The target was the calponin-homology (CH) domain of kinesin-like protein KIN-14H from Arabidopsis thaliana.

Target sequence: DLRRYEAARWVRNTLGVVGGRDLPADPSEEDFRIALRSGILLCNVLNRVKPGAVPKVVEAPNDPLVNQDGAALSAFQYFENLRNFLVFVEEMGIPTFEVSDFEKGGKSARIVECVLALKSYRE

Starting nanobody (VHH), numbered sequentially along the chain: EVQLVESGGGVVQPGGSLRLSCAASGFNFRTFLSYWYRQAAGIERELIAAITSGGTTAYVDSVKGRFTISRDNSENTMYLQMNSLRAEDTGLYYCARFVRIRRGGRRALEDIWGQGTLVTVSS

The predicted pose of the binder on its target:
């Protein structure tokens, strides 16, 4: 979907260099969901649009408790990022997604719509 | 307008099992995430398990493999199956939901909480 690529490229450009492992420029639906499911990139982008929107973003790389497979620890930490993101964008009146959109087999369309709405908000 | 009611708590021997239930009632809401928390005397409330609307689950390490969160969408009920119970599992167990709710024509995303159900593990 061209809109998915637009959303991904905007996120990458807004945050600076983001490695291909983190968020590819032309991602599949699966790669897009996996890159964004931690909520880190979404919250960071939101903070660029509205400074202070999510004051504390849970970031795995510099936490001594970071698990390489990340399953148990990242699940709880990442839910907090997604919750905080969603609370804020809901109040902005922007189309939102559900946390379940990040699950295996989920569709990226609502996530893409949300990101592109943020892009429009900034512009 | 939305209420959560826990049930199923009680006294059980170490190694035993309990199944907690959390029934949601009300209308004009949509659940994004559901949780179980617990609180032992003198300690902060601890998130122990979560489930998304799509069925993805997460657990804190101390209960992983022993507790299973699940739900019955047709009855709007969430469960916590607790096996191999230990004395340190004693506490007040709360269910909570992250929901979109409508109040007076406005929408908001917020957590709603039950009153708690007591679990005592003692010999």
């Amino acid at each position: 979907d061209l809109r998915r690529y637009e959303a991904a490229r905007w996120v990458r450009n807004t945050l600076g260099v983001v490695g291909g492992r983190d968020l590819p420029a032309d991602p599949s639906e699966e790669d897009f969901r996996i890159a964004l499911r931690s909520g880190i990139l979404l919250c960071n982008v939101l903070n660029r649009v509205k400074p202070g929107a999510v004051p504390k973003v849970v970031e795995a790389p510099n936490d001594p408790l970071v698990n390489q497979d990340g399953a148990a620890l990242s699940a709880f930490q990442y839910f907090e990022n997604l919750r905080n993101f969603l609370v804020f964008v809901e109040e902005m009146g922007i189309p939102t997604f559900e946390v379940s959109d990040f699950e295996k087999g989920g569709k990226s369309a609502r996530i893409v719509e949300c990101v592109l709405a943020l892009k429009s908000y900034r512009e | 307008e939305v209420q959560l009611v826990e049930s199923g708590g009680g006294v059980v021997q170490p190694g035993g099992s309990l199944r907690l239930s959390c029934a949601a009632s009300g209308f004009n809401f949509r659940t994004f995430l559901s949780y179980w928390y617990r609180q032992a005397a003198g300690i902060e409330r601890e998130l122990i398990a979560a489930i998304t609307s799509g069925g993805t689950t997460a657990y804190v390490d101390s209960v992983k493999g022993r507790f299973t969160i699940s739900r019955d969408n047709s009855e709007n009920t969430m469960y916590l199956q607790m096996n191999s119970l230990r004395a340190e599992d004693t506490g007040l167990y709360y269910c909570a939901r992250f929901v979109r709710i409508r109040r007076g024509g406005r929408r908001a995303l917020e957590d709603i909480w039950g009153q708690g159900t007591l679990v005592t593990v003692s010999s």

All structures and outcomes here were predicted by a model, and none was measured in an experiment.

## Candidate 1: R30K

The mutation R30K changed a CDR1 arginine that formed a salt bridge with target E98 and sat near the positive charge of target R110. The candidate ranked level with the starting design, which remained the current lead. Lysine kept both the bridge and the like-charged neighbour, suggesting that either basic side chain could serve here.

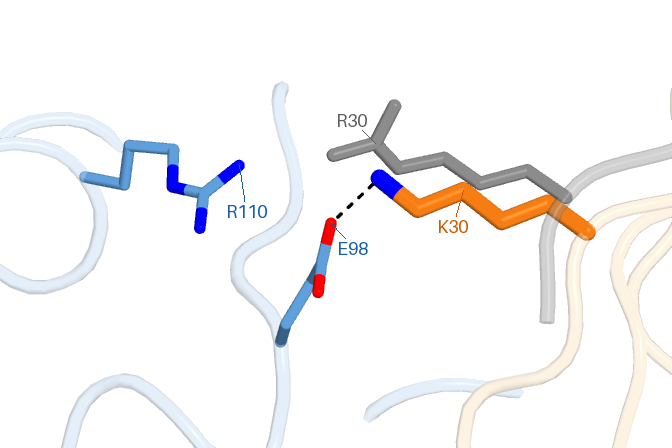
R30K beside target E98 and R110, with the old side chain in gray, the new one in orange and target residues in blue. Throughout, dashed lines are the polar contacts of just the one model drawn; the text counts only contacts that most of the models share.

## Candidate 2: R100H

In CDR3, R100H replaced an arginine that made a salt bridge with target E90 and a hydrogen bond to target T96. This candidate underperformed the current lead in silico. Histidine rested against E90 and hydrogen-bonded to it, but a shorter, mostly neutral side chain was probably a poor substitute for the charge pair and the link to T96.

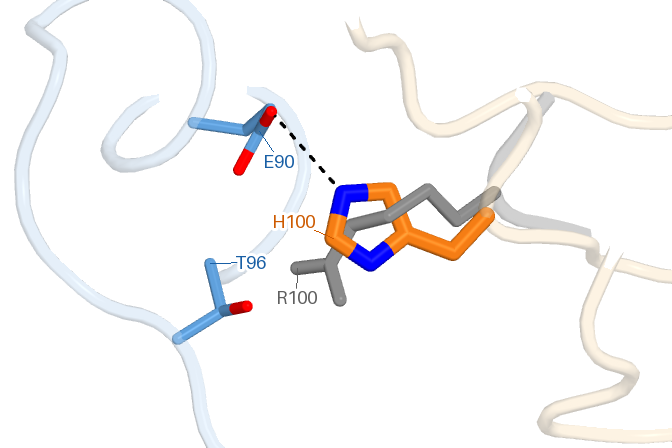
R100H with target E90 and T96.

## Candidate 3: R100T

R100T put threonine in place of the same arginine, the partner of target E90 and T96. It ranked far worse than the current lead. Threonine made no consistent contact with the target. Together with the histidine result, this suggested that the position needed reach, positive charge or both.

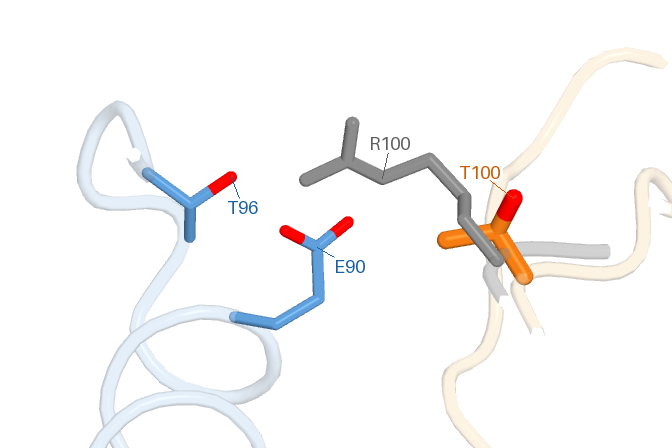
R100T with target E90 and T96.

## Candidate 4: A50K and D111A

A50K altered a CDR2 alanine lying against target F79, while D111A removed a CDR3 aspartate salt-bridged to target R83. The pair was predicted to be severely damaging, and the nanobody could not be placed reliably on the target. Crowding a charged lysine against an aromatic surface could have been responsible, as could losing the bridge, but the effects were not separated.

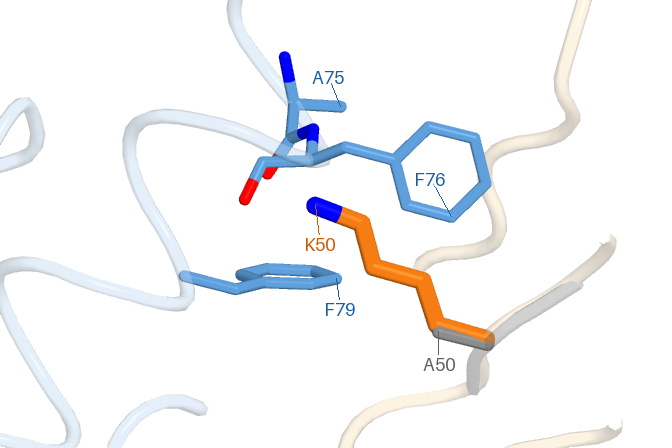
A50K with target A75, F76 and F79, with the variant laid onto the earlier design's pose.

## Candidate 5: S53D

S53D changed a CDR2 serine that hydrogen-bonded to target S100. The candidate came out ahead in the prediction and became the current lead.

Aspartate kept that bond, added one to the S100 backbone and fitted closely against the residue. Binder T52 also gained contact with target V99, and binder R107 with target E90. A carboxylate is a good acceptor for hydroxyls and backbone amides, which probably outweighed its proximity to the negative charge of target E98.

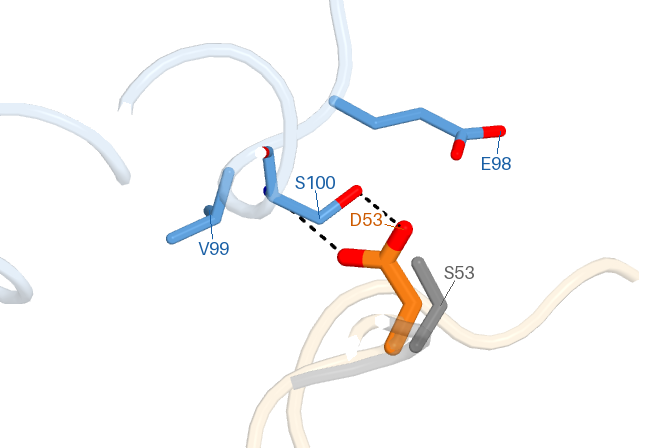
S53D with target E98, V99 and S100.

## Candidate 6: F32L

In CDR1, F32L swapped out a phenylalanine that lay against target L86 and E98. The mutation was predicted to be tolerated, with no clear change in rank, and was not kept. Leucine only grazed target L86, E98 and V99, while binder R100 gained a salt bridge to E98. Either the ring contributed little or the new bridge made up for it.

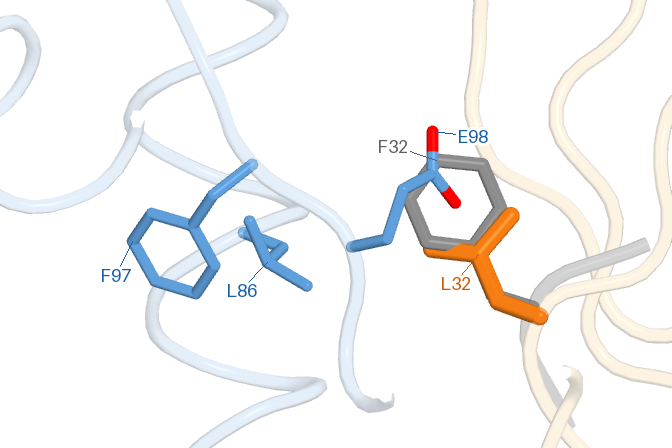
F32L with target L86, F97 and E98.

## Candidate 7: D53L

D53L replaced the aspartate bonded to the side chain and backbone of target S100. It was predicted to impair binding relative to the current lead. Leucine made only glancing contact with target E98 and S100, and binder T52 lost its contact with target V99. Relieving the charge repulsion with E98 apparently did not repay the lost hydrogen bonds.

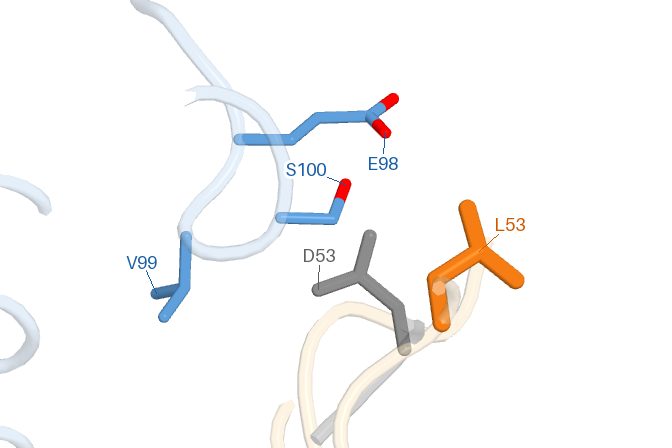
D53L with target E98, V99 and S100.

## Candidate 8: L109D

L109D introduced aspartate where a CDR3 leucine nestled against L86, V87 and E90 on a target helix. The candidate came out far behind in the prediction, with no dependable binding pose. Its contacts could therefore not be read, but a carboxylate would probably be costly to bury against hydrophobic side chains, especially beside the acidic E90.

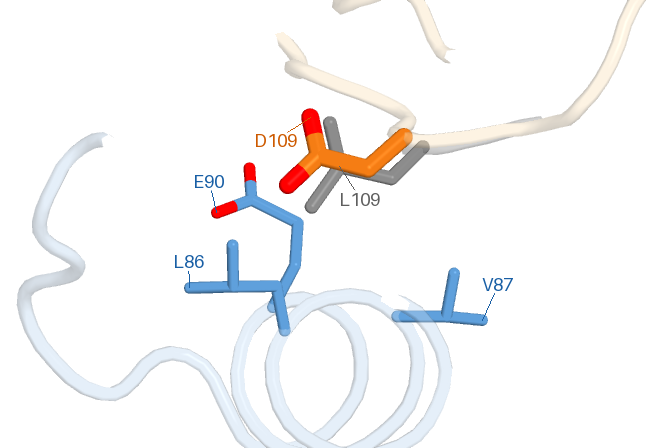
L109D with target L86, V87 and E90.

## Candidate 9: D53F

D53F exchanged the aspartate that gripped target S100 for phenylalanine. It ranked worse than the current lead. The ring only brushed target E98 and S100, and although binder A58 gained contact with target A75, binder T52 lost target V99. As with leucine, hydrophobic bulk seemed unable to replace hydrogen bonding here.

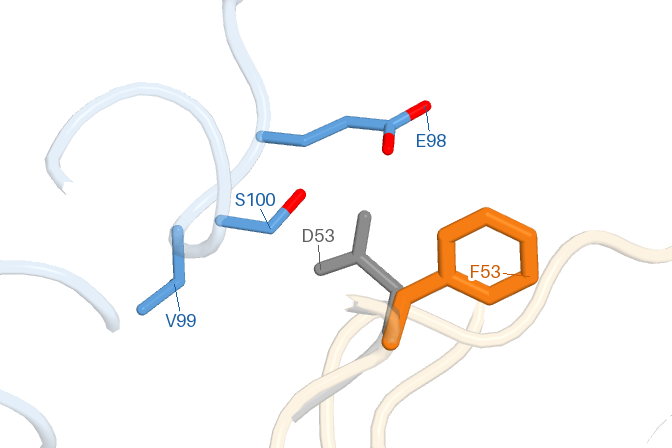
D53F with target E98, V99 and S100.

## Candidate 10: G54N

G54N added a side chain to a CDR2 glycine that had only faint contact with target S100 and E103. In silico, it underperformed the current lead by a wide margin.

Asparagine pressed against S100, but binder D53 lost its bond to that residue's backbone. The contacts of binder T52 with target V99 and binder F32 with target L86 also disappeared. Glycine's small size or backbone flexibility may have been what let the loop seat closely.

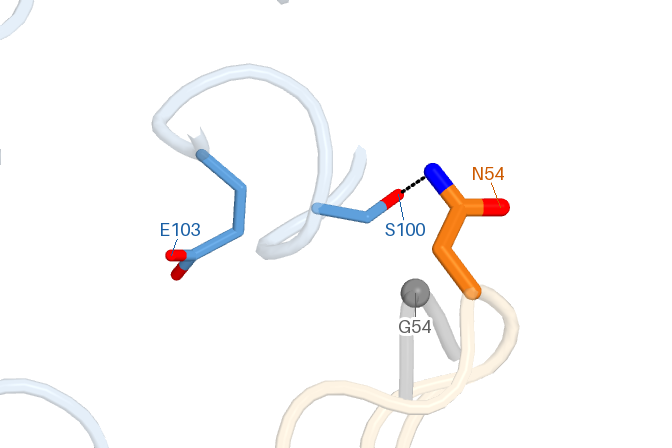
G54N with target S100 and E103.

## Candidate 11: A58H

A58H enlarged a CDR2 alanine that touched target F76. The mutation was predicted to improve binding, and this candidate became the current lead, carrying S53D as well.

Histidine spread across target A75, F76 and F79, and its ring probably covered this aromatic patch better than a methyl group could. Elsewhere, binder L33 gained contact with target R83, binder T52 took over from T56 in packing against target E103, and binder R107 lost its packing with target E90.

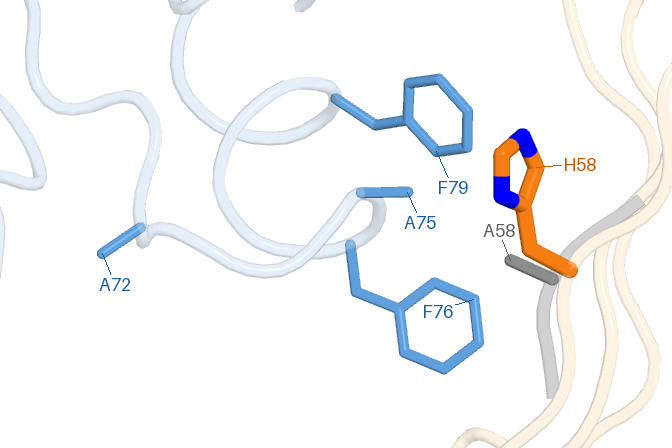
A58H with target A72, A75, F76 and F79.

## Candidate 12: L33V and Y59M

L33V shortened a CDR1 leucine that touched target F79, R83 and V99, and Y59M replaced a CDR2 tyrosine that skimmed target F76. The candidate came out behind the current lead in the prediction.

Valine retained F79 and V99 but missed R83, and methionine found no stable partner. Binder D53 lost a bond to the backbone of target V99, and binder F98 lost contact with target L86. Shorter reach at position 33 was a plausible cause, though Y59M may have contributed.

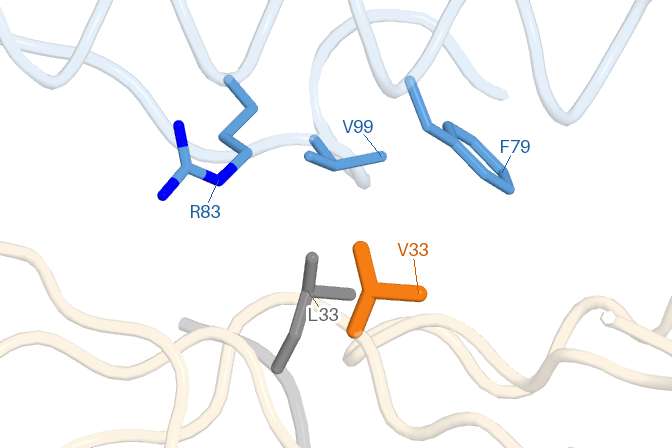
L33V with target F79, R83 and V99.

## Candidate 13: L33T

L33T changed only the leucine spanning target F79, R83 and V99. It was predicted to be strongly damaging. Threonine scarcely reached V99, binder T52 lost its own contact there, and binder D53 lost its bonds to the backbone of target V99 and S100. A short, polar side chain probably left this site underfilled and loosened the neighbouring CDR2 contacts.

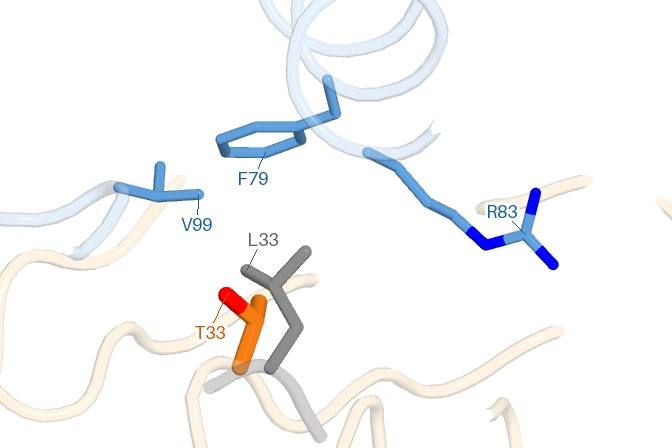
L33T with target F79, R83 and V99.

## Candidate 14: H58S and E110T

H58S removed the ring lying across target A75, F76 and F79, while E110T changed a CDR3 glutamate with no consistent target contact. Together they ranked worse than the current lead.

Serine hydrogen-bonded to the backbone of target L73 and touched S74 and F76, giving up A75 and F79. Threonine made no lasting contact, and binder D53 lost its bond to the target V99 backbone. Reduced coverage of the aromatic patch seemed the likelier cause, although neither mutation was tested alone.

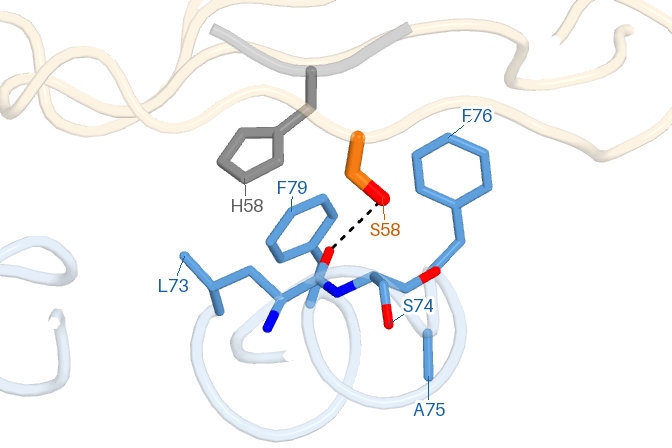
H58S with target L73, S74, A75, F76 and F79.

## Candidate 15: F32L and L109M

F32L replaced the phenylalanine against target L86 and E98, and L109M replaced the leucine against target L86, V87 and E90. The combination was predicted to be advantageous and became the current lead.

Binder L32 touched E98, while M109 kept the old leucine's contacts and extended to target T96. Binder R107 regained its packing with E90, although binder R100 lost its salt bridge there. Methionine's longer, flexible chain may have helped, since F32L alone had been neutral, but that comparison came from an earlier lead.

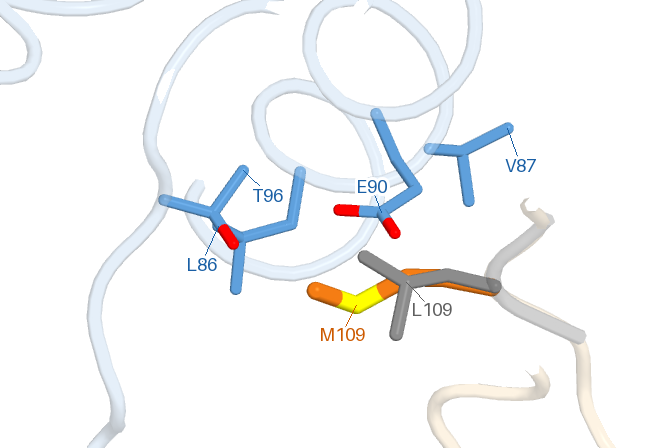
L109M with target L86, V87, E90 and T96.

## Candidate 16: L32F and H58V

L32F restored phenylalanine where leucine touched target E98, and H58V replaced the histidine over target A75, F76 and F79. This candidate underperformed the current lead in silico.

Phenylalanine still touched E98, and valine kept the histidine's partners while adding target A72. Binder R100 regained its bridge to target E90, but binder M109 lost target T96, and binder D61 came near the like-charged target D69. These mixed changes did not clearly explain the result or single out either mutation.

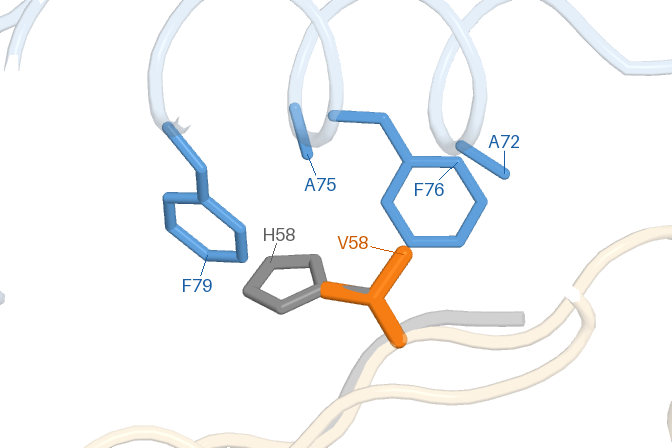
H58V with target A72, A75, F76 and F79.

## Candidate 17: D53S and M109L

D53S reverted the aspartate bonded to target V99 and S100, and M109L reverted the methionine touching target L86, V87, E90 and T96. The candidate ranked far worse than the current lead.

Serine hydrogen-bonded to target E98 and S100 without the backbone bonds, and leucine fell short of T96. Binder R30 and L32 lost their packing against E98, and binder T52 against V99, although binder R100 recovered its bridge to E90. The drop fitted the earlier gains at these positions, but each reversion's share was unknown.

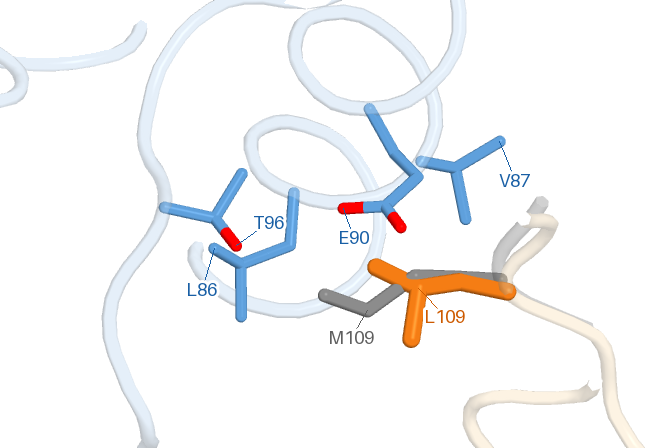
M109L with target L86, V87, E90 and T96.

## Candidate 18: Y35W

Y35W replaced a CDR1 tyrosine that hydrogen-bonded to target R83. The candidate came out about even in the prediction, so the current lead stood. Tryptophan made no persistent target contact, and binder M109 lost its contact with target T96. Neither that contact nor the tyrosine's hydrogen bond therefore appeared essential.

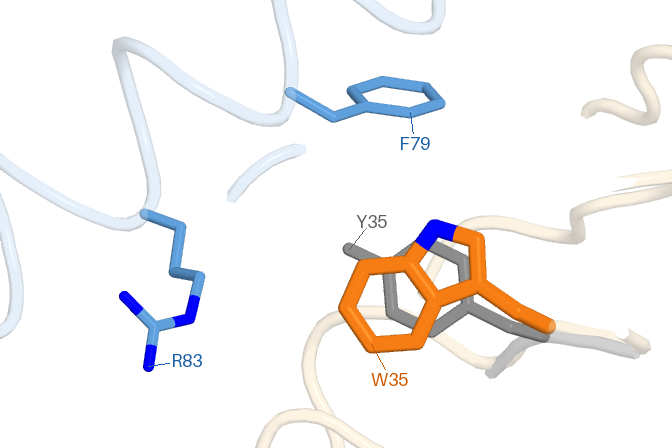
Y35W with target F79 and R83.

## The best design and what the predictions favored

Candidate 15 was the best overall. It carried F32L, S53D, A58H and L109M, ranked far better than the starting nanobody and had a confidently predicted interface.

Final sequence: EVQLVESGGGVVQPGGSLRLSCAASGFNFRTLLSYWYRQAAGIERELIAAITDGGTTHYVDSVKGRFTISRDNSENTMYLQMNSLRAEDTGLYYCARFVRIRRGGRRAMEDIWGQGTLVTVSS

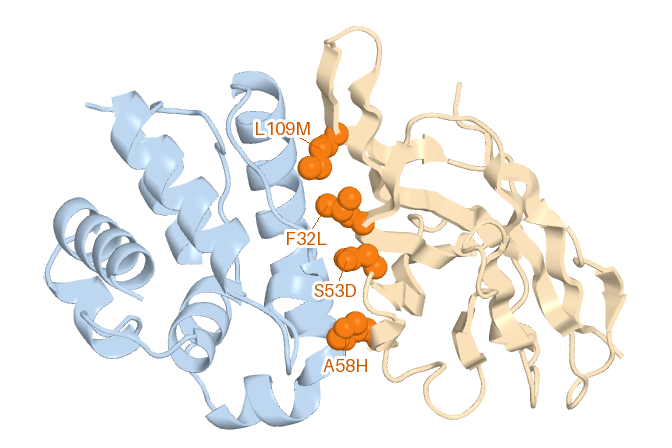
The final complex, with the target in pale blue, the binder in pale orange and side chains that differ from the start as orange spheres.

The predictions favored a binder that covered the target's exposed hydrophobic residues. Binder L47, A50, H58 and V60 lined the patch around target F76 and F79, with histidine the best residue tried at 58. Binder L33 spanned target F79, R83 and V99, and designs with shorter side chains there ranked worse. Binder F98 and M109 covered target L86 and V87, where position 109 appeared to need a long, nonpolar side chain.

Around these patches, the predictions favored specific polar partners. Aspartate at binder position 53 held the backbone of target V99 and S100, with glycine preferred beside it at 54, while binder T52 and T56 hydrogen-bonded to target E103. Binder R30 and R100 paired with target E98, binder R102 and R107 with target E90, and binder D111 with target R83, though several of these residues were never varied alone. Lysine also served at 30, whereas arginine beat both alternatives at 100. Positions 32 and 35 tolerated the single mutations tried.

On the binder, the predictions argued against hydrophobic residues at 53, asparagine at 54, a short polar residue at 33 or 100, a negative charge at 109, and lysine at 50 combined with the loss of D111.